# A nanobody against a DUF2507 protein, edit by edit

The target is a DUF2507 domain-containing protein from Lactobacillaceae, possibly a single domain of it: MEVKFYQQLLADDTSTSILGYEVLRDILIPELTGENKTILYWAGKRLAREIFLDKSEDLASFFEKAGWGSLKAGKAKKNQQLFELSGKIIKLRQQNIKQADFLLEAGFLAETLQNQTGCVTEAIIKDNDSHNGKIIFLVQQDPSLPLDAAVRPDKPPLRFTSASEKGLGQK

The starting binder is a nanobody: QWQLVESGGGLVQAGGSLRLSCTASGFTGSLDEMGWYRQTAGNEREWVAFIFLARLADYADSVKGRFTISRDNAKNTVYLQMNSLKPEDTAVYYCAAFDLEEGRWSWGQGTPVTVSS

Predicted structure:
Amino acid sequence: MEVKFYQQLLADDTSTSILGYEVLRDILIPELTGENKTILYWAGKRLAREIFLDKSEDLASFFEKAGWGSLKAGKAKKNQQLFELSGKIIKLRQQNIKQADFLLEAGFLAETLQNQTGCVTEAIIKDNDSHNGKIIFLVQQDPSLPLDAAVRPDKPPLRFTSASEKGLGQK
Amino acid sequence: QWQLVESGGGLVQAGGSLRLSCTASGFTGSLDEMGWYRQTAGNEREWVAFIFLARLADYADSVKGRFTISRDNAKNTVYLQMNSLKPEDTAVYYCAAFDLEEGRWSWGQGTPVTVSS
Repeated sequence: MEVKFYQQLLADDTSTSILGYEVLRDILIPELTGENKTILYWAGKRLAREIFLDKSEDLASFFEKAGWGSLKAGKAKKNQQLFELSGKIIKLRQQNIKQADFLLEAGFLAETLQNQTGCVTEAIIKDNDSHNGKIIFLVQQDPSLPLDAAVRPDKPPLRFTSASEKGLGQK
Repeated sequence: QWQLVESGGGLVQAGGSLRLSCTASGFTGSLDEMGWYRQTAGNEREWVAFIFLARLADYADSVKGRFTISRDNAKNTVYLQMNSLKPEDTAVYYCAAFDLEEGRWSWGQGTPVTVSS
């Protein structure tokens, strides 16, 4: 994957239509994955090896820019972290798509945190609260499990431009 | 080349229990996701349960509370403890694992389970 192309897309002001996203996400992709419930989870993990986010704050920024929704860290325990996914697209998908899937996001989240922390990390969908427009991920790490020495992807990380860098006036 | 080898299937009366096992024979790495699917004649395979290397697990609604998946990482073996079996659980049960390096699923040959009334 050529990270320079995706880096350029972050600077582009052109919006992707919600229709275009939804046709791919909720019509085409489910047709291609078929009966395998977990294939999208692993696709999300592979995506996180291609789109490498090396900073914890970049998860929420990537979710917003990719149109995946608003991601917030929730309650934490020693080896567990909850994440809340919400926003207009989440509510729309939950209300209008039968059994809308979020395993792609779960896999991306788990692999990104694995890449950042060096600990084996997995995630499940703990709660799909369509009434409140929320998805709750349970992320669990197991630092006792062996992980290869080459933990990080060998690709350059995707860089998000800070508001101070973009909006800096002449001073 | 490695393969998945299932065992533990058979005939059992409704309300009974069985324990299936599946071992990744010849595999020298660590498998991440391992799980179980089942299939009745003329139907597509149905997901039953999976478990990650970190032992986080999830289940299909039809088996929650009755089936328990576990794994022994030292043996590359996954188990499915099936309790309170119903005639509807009659199927061929397949072990599956996702080979992350190859980007594809590997499947066992299947082990038949028959639950009689």

The site spans helices and strands. The target's helical part presents Tyr41, Trp42 and Arg46, while its strands carry Glu122, Ile124 and Gln140. Of the nanobody's three binding loops, CDR2 lies mainly against the strands and CDR3 against the helical part, with CDR1 nearby. Residues are numbered sequentially along each chain, not by an antibody scheme.

All structures here, and every gain, loss or tie, are computed rather than measured. Each round makes one edit to the best binder so far, called the reference.

## CDR2 and neighbouring CDR1

What happens when an edit takes Leu56 to Asp in CDR2? The variant is predicted to bind more weakly. Leucine rests against the target's Glu122, Ala123, Ile124, Leu138 and Gln140, whereas the aspartate variant cannot be placed reliably. Its contacts are therefore unknown, but trading a nonpolar side chain for a negative charge beside a glutamate is plausibly costly.

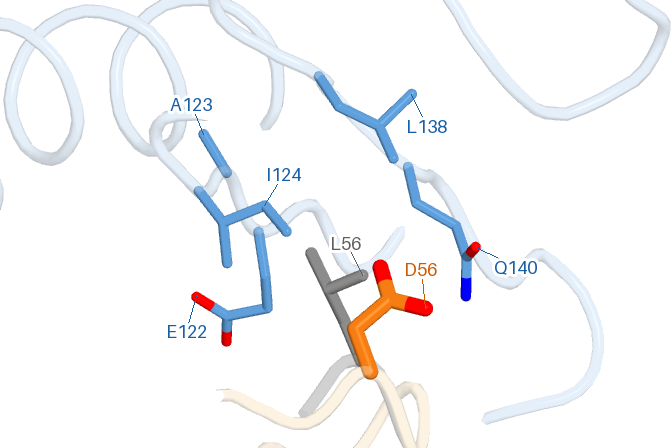
Leu56 to Asp, laid onto the reference pose, with the old side chain gray, the new one orange, and target Glu122, Ala123, Ile124, Leu138 and Gln140 blue. Throughout, dashed lines are the polar contacts of just the one model drawn; the text follows the consensus of the predictions, so the two can differ.

How does Glu33 to Tyr fare in CDR1? It underperforms in silico, and the starting design remains the reference. The glutamate has no lasting contact with the target in this design, and the tyrosine variant's pose is uncertain, so the contacts offer no explanation.

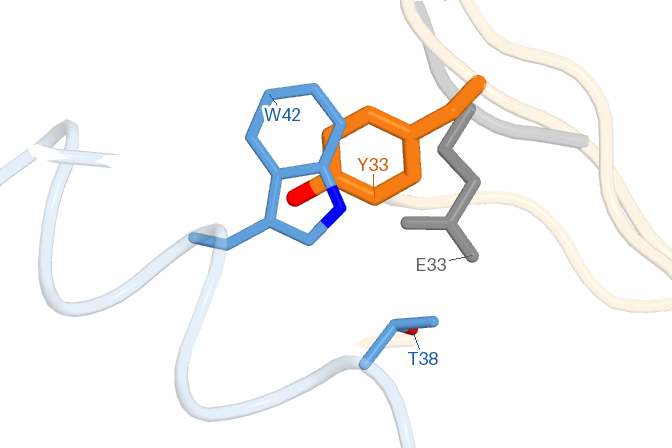
Glu33 to Tyr, laid onto the reference pose beside target Thr38 and Trp42.

Back in CDR2, what does Ala54 to Ile do? The modelled interaction gets stronger, and this variant becomes the reference. Alanine makes a backbone hydrogen bond to the target's Gln140; isoleucine instead lies against target Val120, Glu122, Gln140 and Asp142. The larger side chain probably covers surface that a methyl group cannot reach, including the carbon stems of polar residues. In the binder's framework, Tyr37 also gains a hydrogen bond to target Thr38, and Arg45 a backbone hydrogen bond to target Glu35.

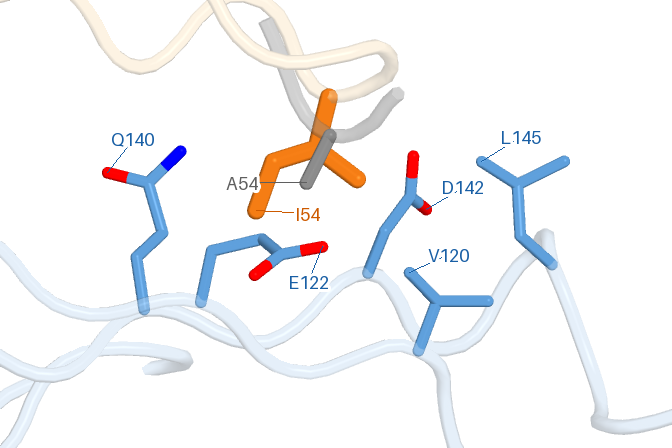
Ala54 to Ile among target Val120, Glu122, Gln140, Asp142 and Leu145.

What about Leu56 to Ile, two positions along? The result is a predicted loss, so leucine stays. In the reference it touches the target's Glu122, Ala123, Ile124 and Gln140, while isoleucine keeps only Ile124 and Gln140. Binder Glu44 also loses its packing against target Glu35. Since isoleucine has the same atoms but branches nearer the backbone, shape seems to matter here as well as nonpolar character.

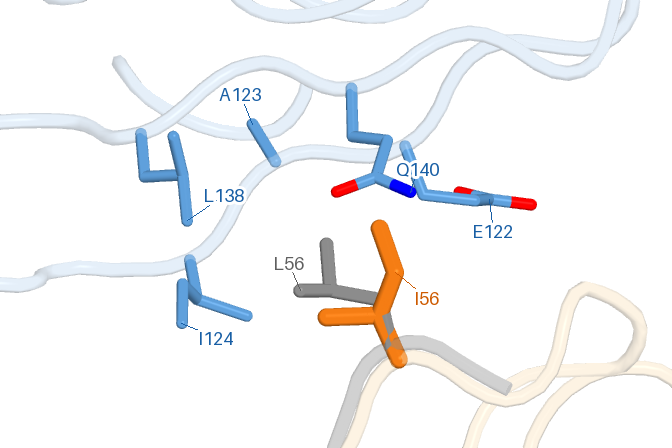
Leu56 to Ile beside target Glu122, Ala123, Ile124, Leu138 and Gln140.

## CDR3 and position 55 of CDR2

Which way does Phe98 to Val move the design? This CDR3 variant is predicted to bind more tightly and is carried forward. Phenylalanine leans on the target's Trp42, whereas valine only grazes its Thr38. Elsewhere, binder Glu101 gains a salt bridge to target Arg49, and binder Tyr37 loses its hydrogen bond to target Thr38. Valine's own contact hardly explains the gain; removing the ring may let the loop settle differently.

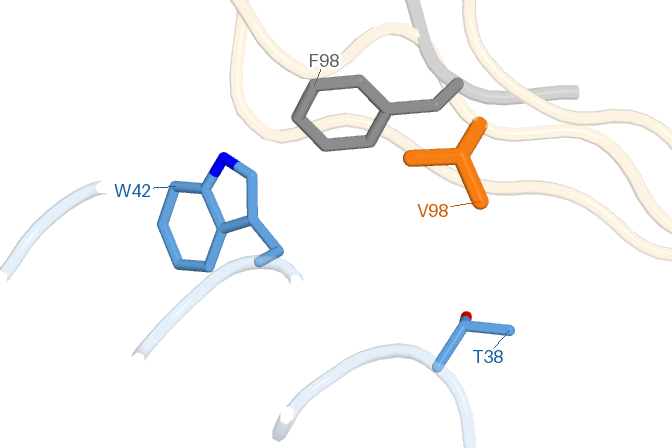
Phe98 to Val near target Thr38 and Trp42.

Does Arg55 to Gly in CDR2 make a difference? It is predicted to be harmless but brings no advantage, so the reference stands. Neither residue holds a steady contact with the target, which probably explains why a long, charged side chain can go with so little effect.

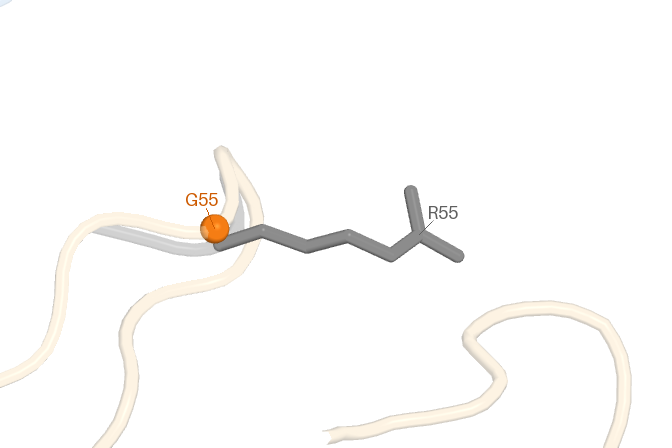
Arg55 to Gly, with no target residue near enough to be drawn.

And Trp105 to Gln, toward the end of CDR3? Predicted binding is about the same, and tryptophan is kept. Its ring sits against the target's Asn36 and Ile39, while glutamine merely brushes target Asn36 and Thr38. Binder Leu100 picks up contact with target Tyr41, so either this compensates or the ring contributes little.

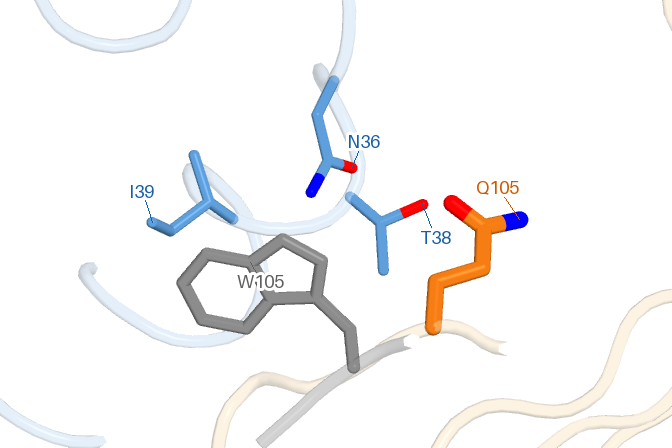
Trp105 to Gln alongside target Asn36, Thr38 and Ile39.

What follows from shortening Glu101 to Asp in the same loop? The modelled interaction is essentially unchanged, as is the reference. Glutamate forms a salt bridge with the target's Arg49, which the shorter aspartate scarcely reaches. That bridge may be worth little, as is common when water competes for the charges, or a nearby negative charge may suffice.

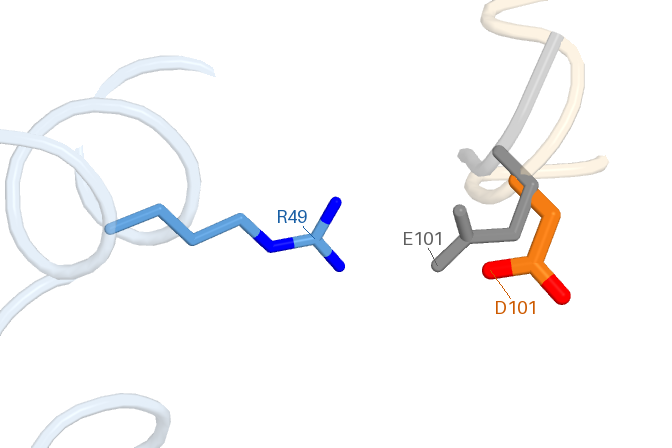
Glu101 to Asp with target Arg49.

Next door, how does Leu100 to Phe compare? It outperforms the reference in silico and takes its place. Leucine contacts the target's Trp42 and Lys45, with a backbone hydrogen bond to that tryptophan. Phenylalanine preserves all of this and also reaches target Tyr41. A broad, flat ring probably suits this surface of aromatic rings and a lysine's carbon chain.

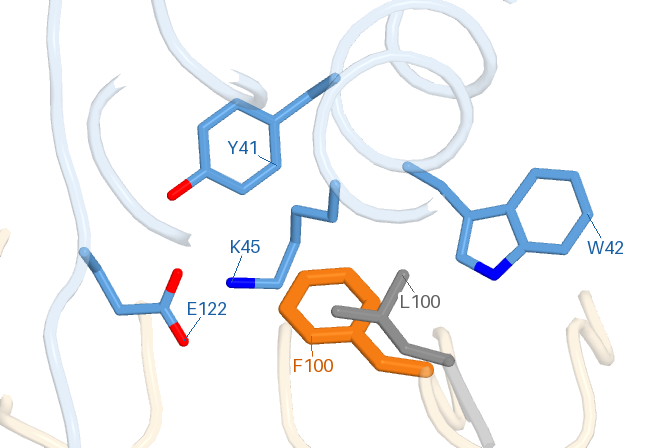
Leu100 to Phe among target Tyr41, Trp42, Lys45 and Glu122.

What comes of Gly103 to Asn, also in CDR3? This round brings a large predicted gain and a new reference. Glycine only skims the target's Trp42, but asparagine lies against its Arg46 and hydrogen-bonds to it, a natural pairing for an amide oxygen.

The effects reach CDR1. Binder Asp32 now contacts target Trp42, and binder Glu33 forms hydrogen bonds to target Thr38 and Trp42. Meanwhile, binder Phe100 gives up its contact with target Tyr41 and its backbone bond to target Trp42. The gain may reflect this wider rearrangement as well as asparagine's own bond.

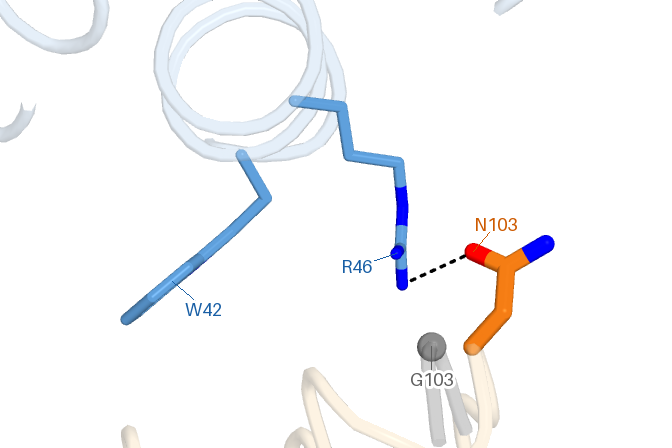
Gly103 to Asn beside target Trp42 and Arg46.

## Around the target's Thr38

With this reference, what does Glu33 to His do in CDR1? The variant is predicted to bind far more weakly and is set aside. Glutamate nestles against the target's Thr38 and Trp42 and hydrogen-bonds to them; histidine retains only the packing against Thr38. Binder Asp32 also leaves target Trp42, and binder Tyr37 loses its contact with target Asn36 and its bond to the backbone of target Lys37. A carboxylate can accept hydrogen bonds from a hydroxyl and an indole NH together, a geometry that histidine apparently cannot match here.

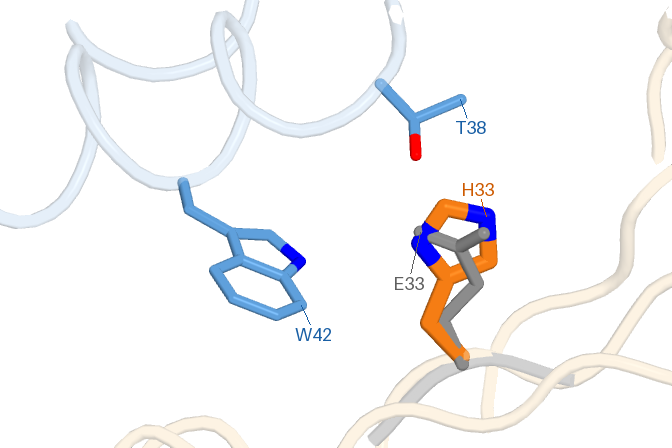
Glu33 to His with target Thr38 and Trp42.

How about Glu33 to Leu? The modelled interaction gets much weaker, so glutamate stays. Leucine touches the target's Thr38 but not its Trp42, and its side chain cannot form hydrogen bonds. Binder Asp32 and Tyr37 again lose contacts. Binder Phe100 and Asn103 gain some around target Tyr41 and Trp42, but evidently too little to compensate.

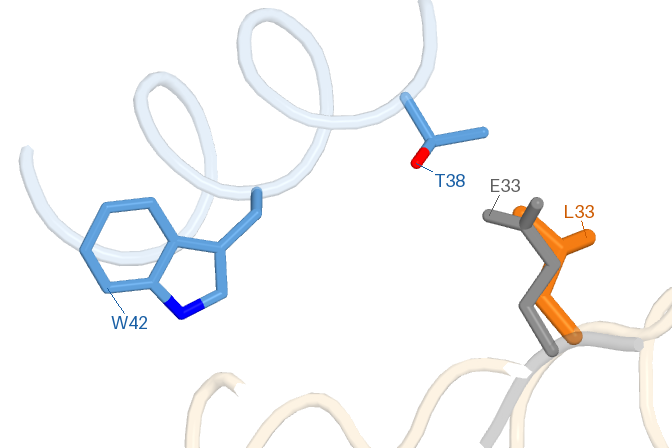
Glu33 to Leu with target Thr38 and Trp42.

What is the effect of Phe50 to Arg at the start of CDR2? The edit is predicted to be neutral and is not carried forward. Phenylalanine rests on the target's Thr38 and Ile124, while arginine makes glancing contact with these and with target Tyr41, Leu103 and Ala123. Binder Trp47 gains contact with target Thr38, although binder Tyr37 and Leu53 part from target Lys37 and Leu145, respectively. These exchanges may roughly cancel.

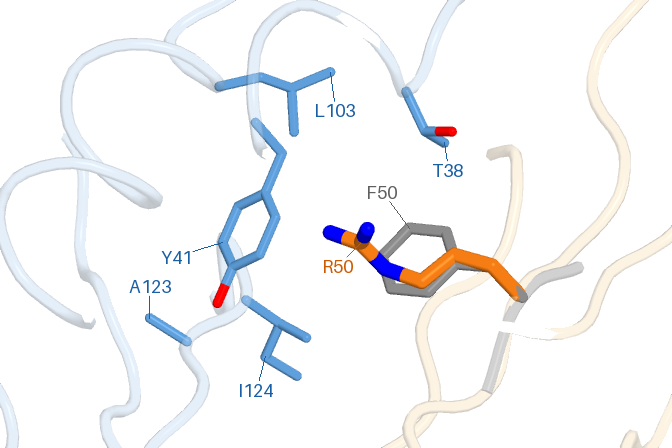
Phe50 to Arg among target Thr38, Tyr41, Leu103, Ala123 and Ile124.

How does Glu33 to Tyr fare on the current reference? It is again predicted to be harmful and is dropped, though the loss is smaller than with histidine or leucine. Tyrosine lies against the target's Trp42 but lacks glutamate's hydrogen bonds. Binder Tyr37 loses its hold on target Asn36 and Lys37, and binder Asp32 ends up near the like charge of target Glu122. Keeping contact with the tryptophan, which the other replacements lose, may soften the cost.

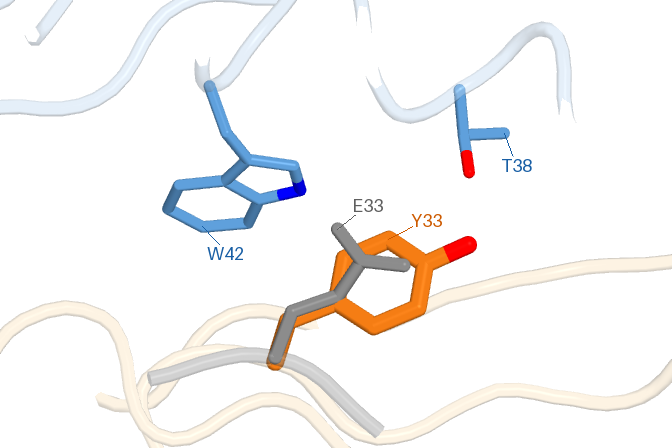
Glu33 to Tyr with target Thr38 and Trp42.

## CDR2 beside the target's Ile124

What does Ala57 to Ile bring? It gives a large predicted loss, and alanine is retained. Either side chain only brushes the target's Ile124, but with isoleucine the binder's pose shifts. Binder Glu33 loses its hydrogen bond and packing with target Thr38, and binder Tyr37 leaves target Asn36. The added bulk probably changes how the nanobody seats, with costs well beyond the edited position.

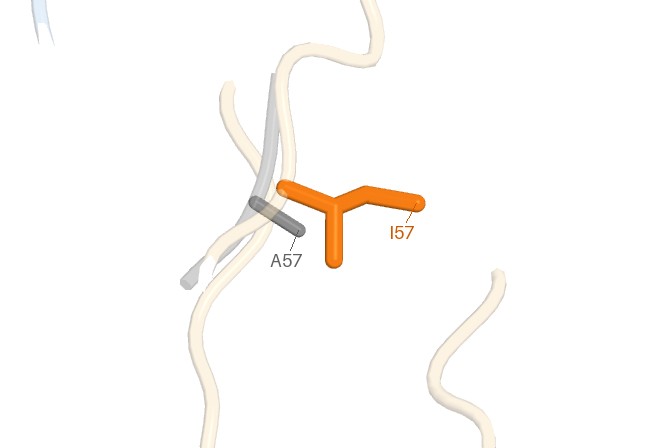
Ala57 to Ile, with no target residue near enough to be drawn.

And its neighbour, Asp58 to Leu? The variant underperforms in silico, leaving the reference in place. Aspartate sits against the target's Ile124, whereas leucine makes only faint contact with target Ile124 and Ile125. Although leucine matches these nonpolar residues chemically, it seems to fit them less closely.

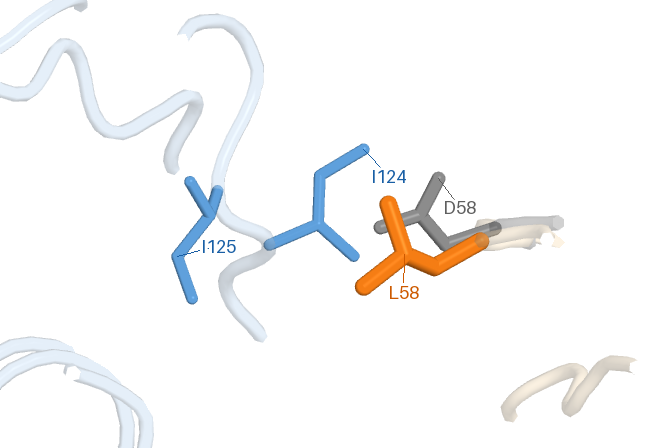
Asp58 to Leu near target Ile124 and Ile125.

## CDR3 at the helical surface

What happens with Phe100 to Arg? The variant is predicted to bind more weakly, so phenylalanine stays. In the reference it lies along the target's Trp42, Lys45, Arg46 and Arg49, with a backbone hydrogen bond to Arg46. Arginine leaves this patch and just grazes target Gln114, Val120 and Glu122. Binder Glu101 loses its salt bridge, and binder Asn103 its contacts with target Arg46. The positively charged patch plausibly repels the new charge and unsettles the loop.

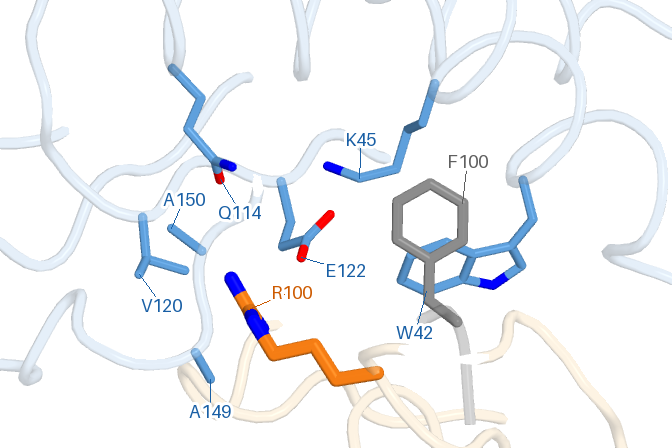
Phe100 to Arg with target residues including Trp42, Lys45, Gln114, Val120 and Glu122.

## The whole interface

The best design of the series combines Ala54 to Ile, Phe98 to Val, Leu100 to Phe and Gly103 to Asn, and is predicted to bind far more tightly than the start.

Its sequence is: QWQLVESGGGLVQAGGSLRLSCTASGFTGSLDEMGWYRQTAGNEREWVAFIFLIRLADYADSVKGRFTISRDNAKNTVYLQMNSLKPEDTAVYYCAAVDFEENRWSWGQGTPVTVSS

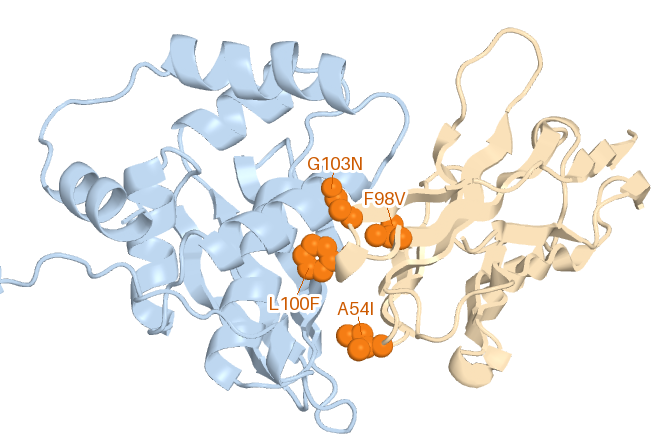
The final complex, with the target pale blue, the binder pale orange and the side chains that differ from the start as orange spheres.

So what does this target want from a binder? On its helical surface, the predictions favor an aromatic ring at binder position 100, lying along target Trp42 and the neighbouring basic residues, and asparagine at 103 to hydrogen-bond with target Arg46. They also favor glutamate at binder position 33, bridging target Thr38 and Trp42, and valine over the bulkier phenylalanine at 98. Against the strands, they favor nonpolar binder side chains of particular shapes, isoleucine at 54 and leucine at 56, followed by a small alanine at 57 and aspartate at 58.

Binder positions 50, 55, 101 and 105 appear more forgiving, though each is tested with only one replacement. The predictions argue against histidine, leucine or tyrosine at 33, aspartate or isoleucine at 56, the bulk of isoleucine at 57, leucine at 58, and arginine's positive charge at 100.